User: What surface of the target does this minibinder cover? The target is the gliding motility lipoprotein GldH from Bacteroidota, and the binder has 67 residues.

Target sequence: MKKFLILVSLFTFLIVGCRKTENLISFHYFDKDIWKRFDFVQFSFNIKDTETEWDVWIIVEHTPAFEGRSLPLSIEMITPSGDSRILDLEAYLRSTKDGNYLGEAKEDYYVVKTLSFQGIRFNEKGICKFEIENYNHKYYTQGVKTLGIEFKRAE

Starting binder: DERTRIRIRILAAVERALERRLQAIRRYEERNNENGDDGDDDELFRAYIIISKLIRIIRRIIRRLRQ

Modelled complex:
Amino acid sequence: MKKFLILVSLFTFLIVGCRKTENLISFHYFDKDIWKRFDFVQFSFNIKDTETEWDVWIIVEHTPAFEGRSLPLSIEMITPSGDSRILDLEAYLRSTKDGNYLGEAKEDYYVVKTLSFQGIRFNEKGICKFEIENYNHKYYTQGVKTLGIEFKRAE
Amino acid sequence: DERTRIRIRILAAVERALERRLQAIRRYEERNNENGDDGDDDELFRAYIIISKLIRIIRRIIRRLRQ
Repeated sequence: MKKFLILVSLFTFLIVGCRKTENLISFHYFDKDIWKRFDFVQFSFNIKDTETEWDVWIIVEHTPAFEGRSLPLSIEMITPSGDSRILDLEAYLRSTKDGNYLGEAKEDYYVVKTLSFQGIRFNEKGICKFEIENYNHKYYTQGVKTLGIEFKRAE
Repeated sequence: DERTRIRIRILAAVERALERRLQAIRRYEERNNENGDDGDDDELFRAYIIISKLIRIIRRIIRRLRQ
């Protein structure tokens, strides 16, 4: 009995330790790599920390089928306290100087990370929501595979 | 005070009217683009963006008046 309880306690410590550090990251995947103008993308994050300053990164995974150099977005963040903040963000996917792809190359797509909200510290715990609108000049935006949000500790 | 309540009511009515205009533009573009109709002129979407920004300003003013 006593040896079994010790083993269970040690196992519990291992499980808790393995779940200590988890990045706030979430992804949305587009059907056929097409983002229709009014198909807004939504994310929800459970904020459990009011002391850390966060940088919020927008992740775009795109293919060569994407037309142009940048993806214009409107990003609304609603904090756990109910405050709304809106940022218009140009996510550059190709260099404006030479047209080279800016992202990390994968087999058949590129991964671009663009800084959005910077230095955010939440005043209370709870659900942080994002709504991202596609402001591209075309109704159908080709070549957008994935849209993501990642919270990183601010330096 | 009563003057502040009147200002909020007017601004809220303006906001609702602008939201109706946004929905009208959205429906028009969805109909014309998803039905395979002639390519849309970007003028309406530029108007959509401007109206969206106006709504954001109005909401911010209303929030301040309620404090």

Model: Its two helices cover part of GldH's strands and the neighboring loops. The target's loops present aromatic Phe38, Tyr135 and Tyr139 along with basic Lys36 and Arg37, while its strands contribute Ser74, Ile86 and Asp88. All structures and binding effects here are computed predictions, not measurements.

Each mutant is compared with the baseline, the best design so far, and a substitution carries forward only if it improves on that design.

User: True or false: Lys53Arg changes binding to GldH very little.

Model: False; predicted binding deteriorates. In the binder's second helix, either residue forms a salt bridge with target Asp88. Elsewhere, binder Glu34 loses target Lys36 and Tyr139, which may outweigh gains such as a hydrogen bond from binder Ser52 to target Glu133. Lysine stays.

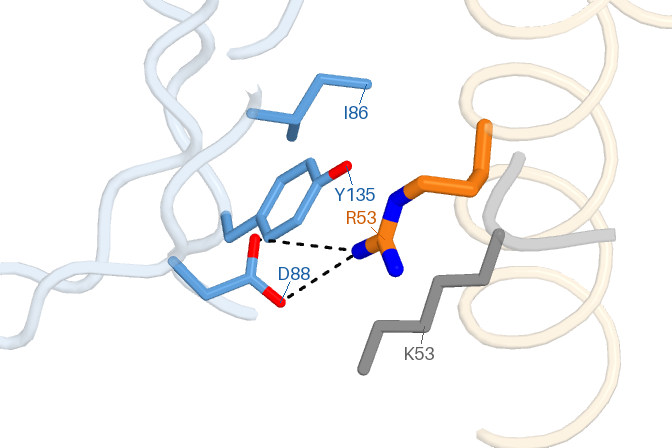
Lys53Arg is shown with the old side chain in gray, the new one in orange, and target Ile86, Asp88 and Tyr135 in blue. The close-ups each come from a single predicted structure, whose polar contacts are dashed; the description keeps to bonds found in a majority of the models.

User: How does the Glu34Asp mutant fare against the baseline?

Model: It fares worse in the prediction. Glu34, in the binder's first helix, forms a salt bridge with target Lys36 and both packs against and hydrogen-bonds to target Tyr139. Aspartate keeps the charge but makes no lasting contact, plausibly because it is one carbon shorter. The binder also shifts, and its Arg26 loses a hydrogen bond to the backbone of target Phe38.

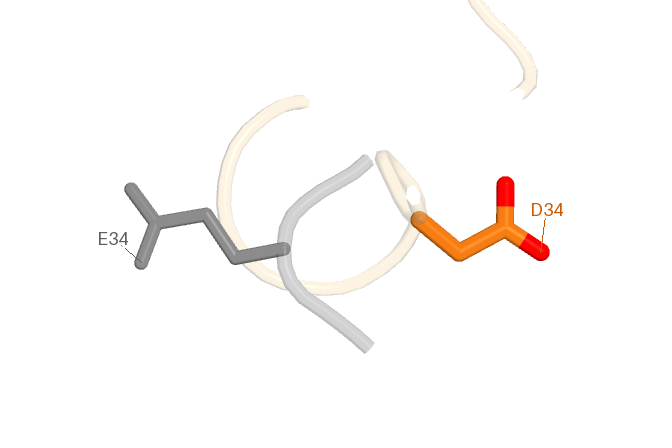
Glu34Asp is shown with the old binder laid onto the new pose and no target residue near enough to draw.

User: What's the effect of Arg56His on binding?

Model: Neutral, as modelled. Arg56, in the second helix, hydrogen-bonds to target Ser74, pairs with Asp88 and rests against Ile86. Histidine retains only the Ile86 contact, and binder Phe45 loses touch with target Phe38. The baseline stands, but the arginine's polar contacts appear dispensable.

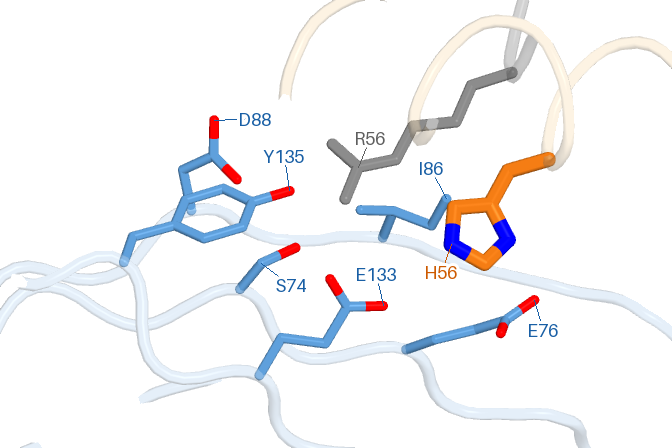
Arg56His is shown among target residues including Ser74, Ile86 and Asp88.

User: True or false: Arg56Leu makes little difference to binding.

Model: False; predicted binding improves. Leucine likewise gives up target Ser74 and Asp88 while staying against Ile86. A nonpolar side chain probably suits that isoleucine better than arginine or histidine, whose polar groups are costly to withdraw from water. Arg56Leu joins the baseline.

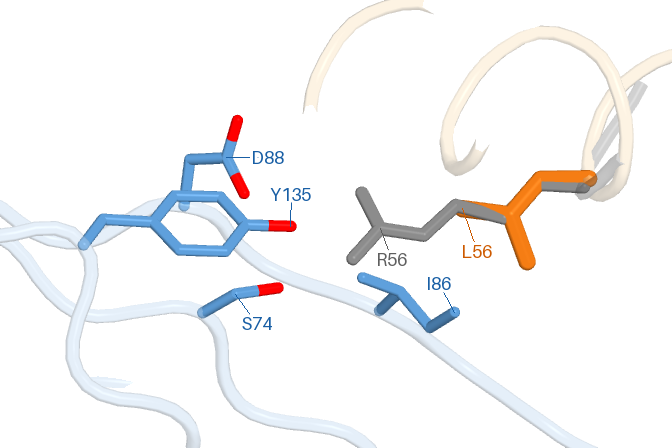
Arg56Leu is shown beside target Ser74, Ile86, Asp88 and Tyr135.

User: How does Ile49Thr compare with that new baseline?

Model: It is predicted to fare far worse. Ile49, in the second helix, lies against the ring of target Tyr135. With the smaller, more polar threonine, the binder has no reliable placement. Lost hydrophobic packing is a reasonable guess, though there are no trustworthy new contacts to inspect.

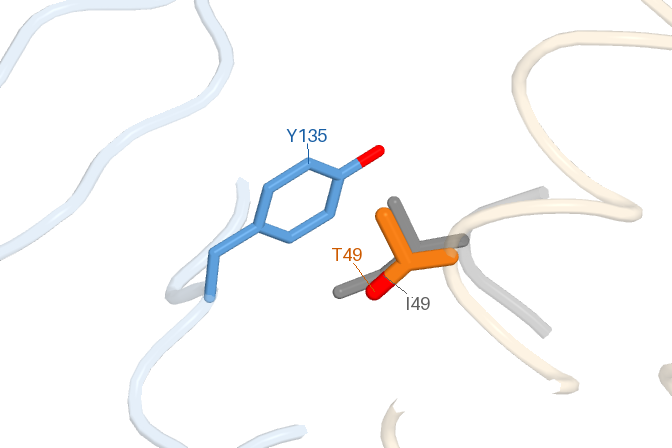
Ile49Thr is shown next to target Tyr135.

User: What's the effect of Glu29His on binding?

Model: Strongly negative, by prediction. Glu29, in the first helix, forms a salt bridge with target Arg37 and touches Phe38. Histidine packs against target Phe38 and Tyr139 but forfeits the charge pair. Binder Arg26 also loses its hydrogen bond, and binder Glu34 parts from target Tyr139. The added ring contact apparently cannot repay those losses.

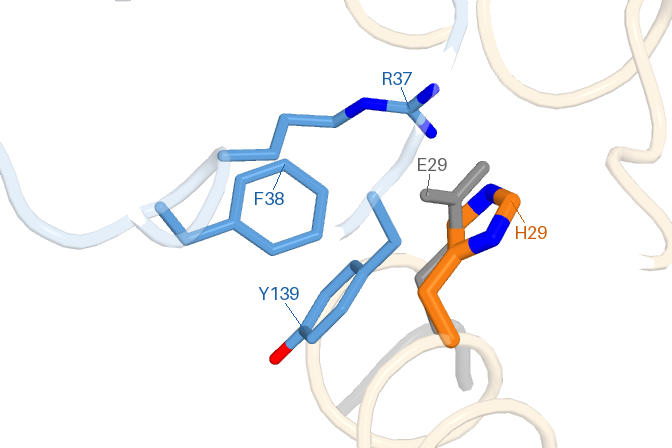
Glu29His is shown with target Arg37, Phe38 and Tyr139.

User: True or false: Phe45Asp leaves binding much as it is.

Model: False; computed binding deteriorates sharply. Phe45, in the second helix, nestles against target Arg37, Phe38 and Tyr135. With aspartate, no dependable bound arrangement emerges. An acid might seem a natural partner for arginine, but this spot probably depends on the broad nonpolar face of a ring.

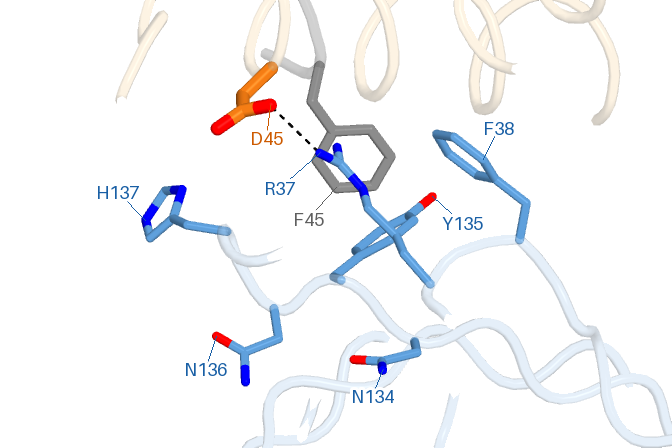
Phe45Asp is shown among target residues including Arg37, Phe38 and Tyr135.

User: How does the Ile49Trp mutant fare?

Model: Far worse, in the model. Where isoleucine packs against target Tyr135, tryptophan leaves the binder's position uncertain. Since a smaller polar residue and a much larger aromatic one both do badly, the site seems to need a particular size as well as hydrophobicity.

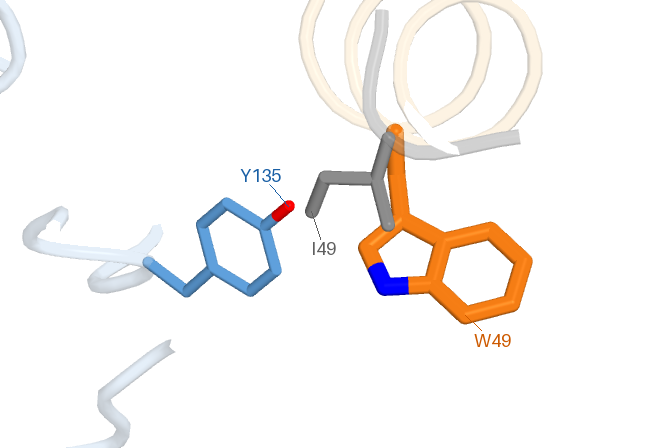
Ile49Trp is shown beside target Tyr135.

User: What does Tyr48Val do to binding, briefly?

Model: The predicted effect is strongly negative. Tyr48, in the second helix, leans on target Phe38. Valine does too, but the binder moves. Its Leu22 reaches target Phe38 and its Phe45 reaches target Asn136 and His137, while its Arg26 and Glu34 lose their polar bonds. A short, branched side chain may be a poor replacement for a ring here, and valine generally favors helices less.

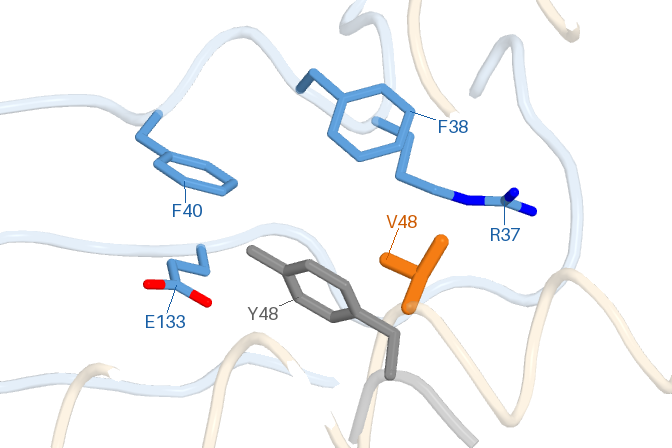
Tyr48Val is shown with target Arg37, Phe38, Phe40 and Glu133.

User: True or false: Phe45Trp changes binding very little.

Model: False; predicted binding deteriorates greatly. Tryptophan keeps phenylalanine's contacts with target Arg37, Phe38 and Tyr135, and even adds a hydrogen bond to the Tyr135 backbone. The contacts don't explain the result, although the larger ring may fit with strain.

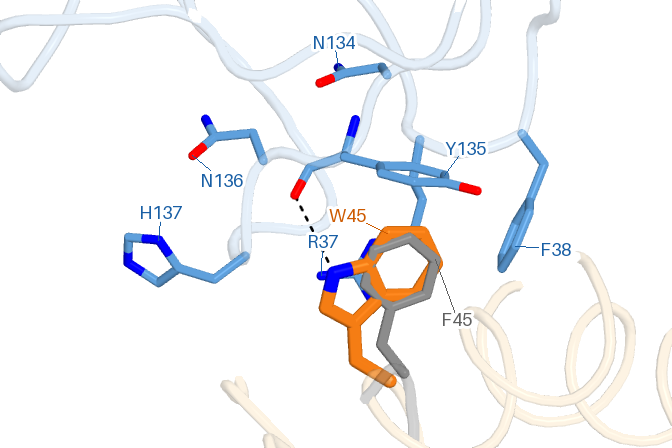
Phe45Trp is shown with target Arg37, Phe38 and the stretch from Asn134 to His137.

User: Could you describe how Tyr48Phe fares against the baseline?

Model: It fares better in the prediction. Tyrosine packs only against target Phe38, whereas phenylalanine also meets Arg37, Phe40 and Tyr135. Removing the hydroxyl plausibly lets the ring settle into this largely aromatic patch.

The binder shifts, bringing its Leu22 and Ile25 onto target Phe38 and its Asn33 onto target Tyr140. In exchange, binder Arg26 loses its hydrogen bond, binder Glu29 leaves target Phe38, and binder Glu34 loses its salt bridge with target Lys36, so those interactions seem replaceable. Tyr48Phe carries forward alongside Arg56Leu.

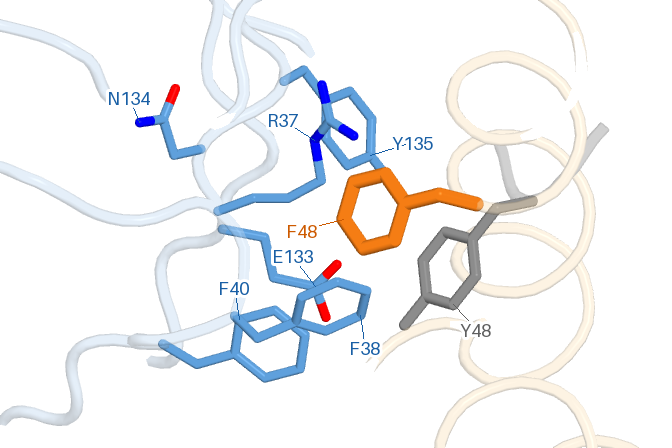
Tyr48Phe is shown among target residues including Arg37, Phe38, Phe40 and Tyr135.

User: What's the effect of Ser52His on this baseline?

Model: Strongly negative, as computed. Ser52, in the second helix, now hydrogen-bonds to target Glu133 and Tyr135 and touches the latter. Histidine keeps all this and adds packing against Glu133. However, binder Ile25, Leu56 and Arg59 lose target Phe38, Glu76 and Glu131, respectively. The extra bulk may keep the helices from seating closely.

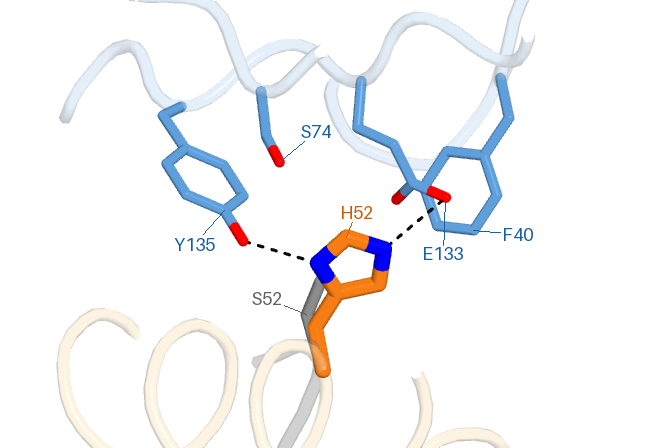
Ser52His is shown with target Phe40, Ser74, Glu133 and Tyr135.

User: True or false: Gln67Arg has little effect on binding.

Model: True, according to the prediction. Gln67, the binder's last residue, hydrogen-bonds to target Asp83. Arginine makes that a salt bridge and adds a hydrogen bond to the backbone of target Ser81. Such bonds may be worth little at a chain end, where motion and water compete with them. Glutamine stays.

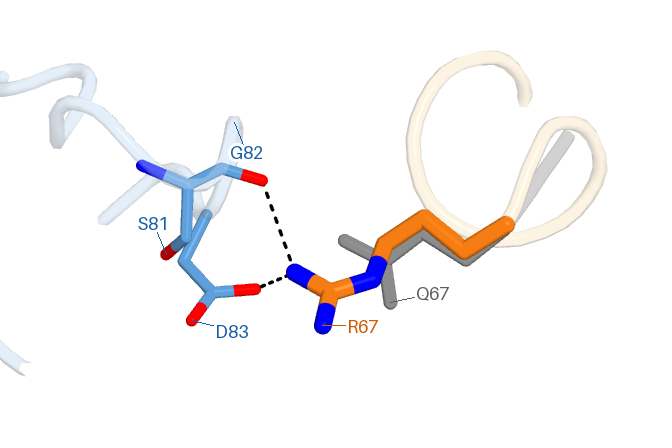
Gln67Arg is shown beside target Ser81, Gly82 and Asp83.

User: How does Glu29Leu compare with the baseline?

Model: It is expected to fare worse. Glutamate now pairs with target Arg37 and rests against Tyr139, while leucine touches only Phe38. The binder shifts, and its Leu22 and Ile25 come off target Phe38, despite new packing by its Glu30 and Asp42. Histidine and leucine both remove the salt bridge, which suggests that the negative charge matters.

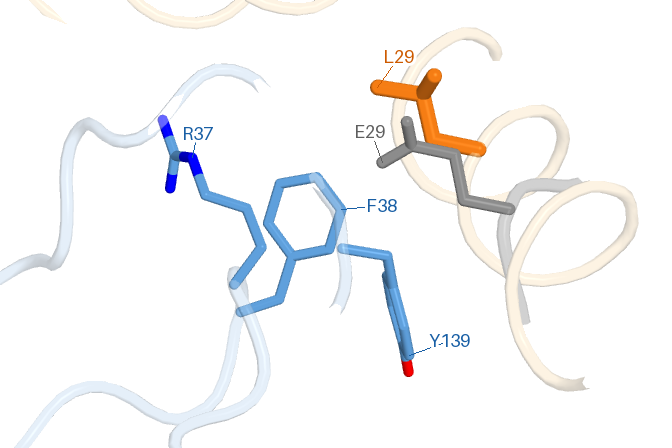
Glu29Leu is shown with target Arg37, Phe38 and Tyr139.

User: What's the effect of Gly39Met?

Model: Neutral, in the model. Gly39, in the binder's connecting loop, only grazes target Lys138, and methionine finds no steady partner. Binder Asp38 loses its contacts with target Lys138 and Tyr139 at little apparent cost. The baseline is unchanged.

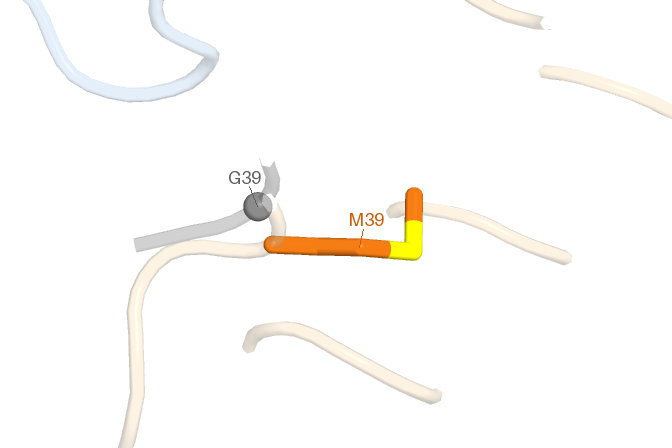
Gly39Met is shown with no target residue close enough to draw.

User: True or false: Asp40Ser hardly alters binding.

Model: True, as predicted. At this binder loop position, aspartate and serine alike merely brush target His137, so there is probably little to gain or lose. Aspartate remains.

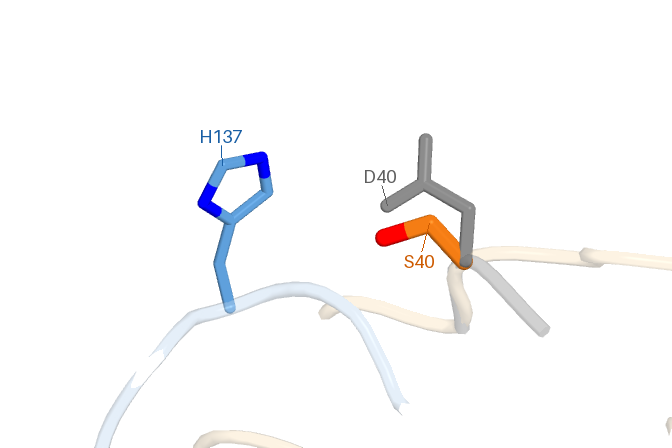
Asp40Ser is shown near target His137.

User: How does the Phe45Ser mutant fare?

Model: Far worse, by prediction. In the current baseline, the ring lies against target Arg37, Tyr135, Asn136 and His137. With serine, the binder cannot be placed with confidence. As with aspartate, a small polar side chain presumably leaves too much of that surface uncovered.

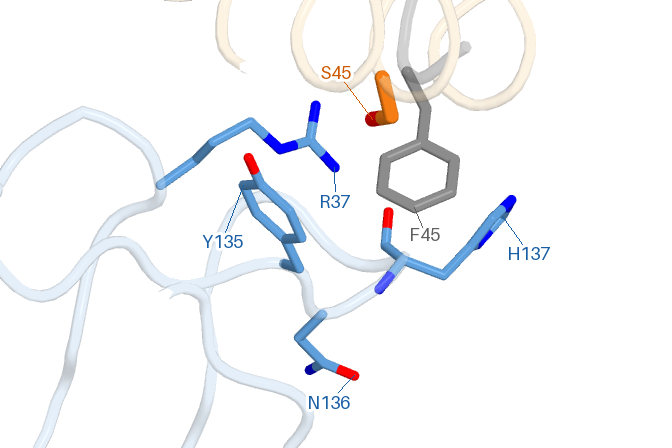
Phe45Ser is shown laid onto the earlier design's pose, with target Arg37, Tyr135, Asn136 and His137.

User: What's the effect of Ser52Lys on binding?

Model: Strongly negative, in the prediction. Lysine trades serine's hydrogen bonds and its packing against target Tyr135 for a salt bridge with Glu133. The binder shifts, restoring earlier bonds from its Arg26 and Glu34 but pulling its Leu22 and Ile25 off target Phe38. Together with the histidine result, this suggests that the position has little spare room, even for a complementary charge.

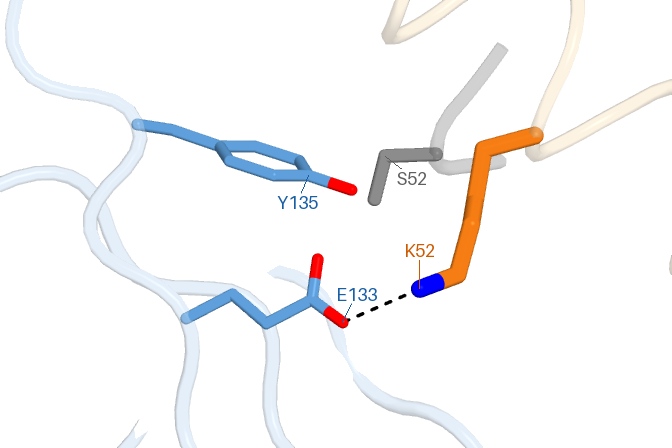
Ser52Lys is shown beside target Glu133 and Tyr135.

User: Which design comes out best overall?

Model: The one carrying Tyr48Phe and Arg56Leu. It is predicted to bind far better than the starting design, and its interface is modelled with confidence.

Final binder: DERTRIRIRILAAVERALERRLQAIRRYEERNNENGDDGDDDELFRAFIIISKLILIIRRIIRRLRQ

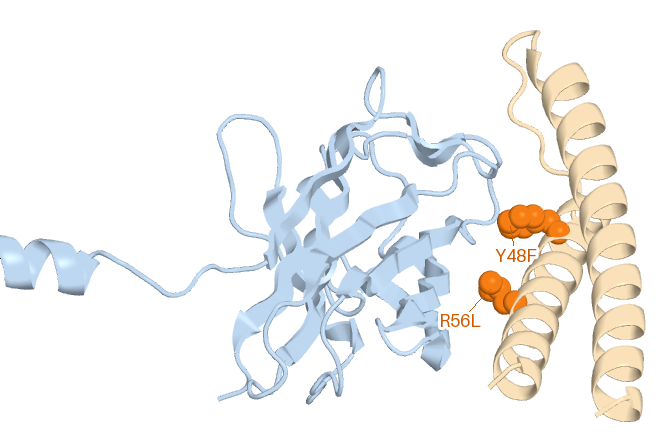
The whole final complex is shown with the target in pale blue, the binder in pale orange, and the Tyr48Phe and Arg56Leu side chains as orange spheres.

User: What does GldH want from a binder, then?

Model: The predictions favor closely fitted nonpolar side chains along the second helix. Binder Phe45, Phe48 and Ile49 gather around target Tyr135, with Phe48 also reaching target Phe38 and Phe40, while binder Leu56 covers target Ile86. Among the binder's polar positions, they favor a small hydrogen-bonding serine at 52, glutamate at 29 opposite target Arg37, and lysine over arginine at 53. Glutamate also beats aspartate at 34 in the starting pose, though that residue is outside the final interface.

They argue against small polar residues or tryptophan at binder positions 45 and 49, valine at 48, and bulky residues at 52. The substitutions tried at 39, 40 and 67 make little difference. Overall, the modelled interface seems to reward side chains of suitable size and shape more than an added hydrogen bond or salt bridge.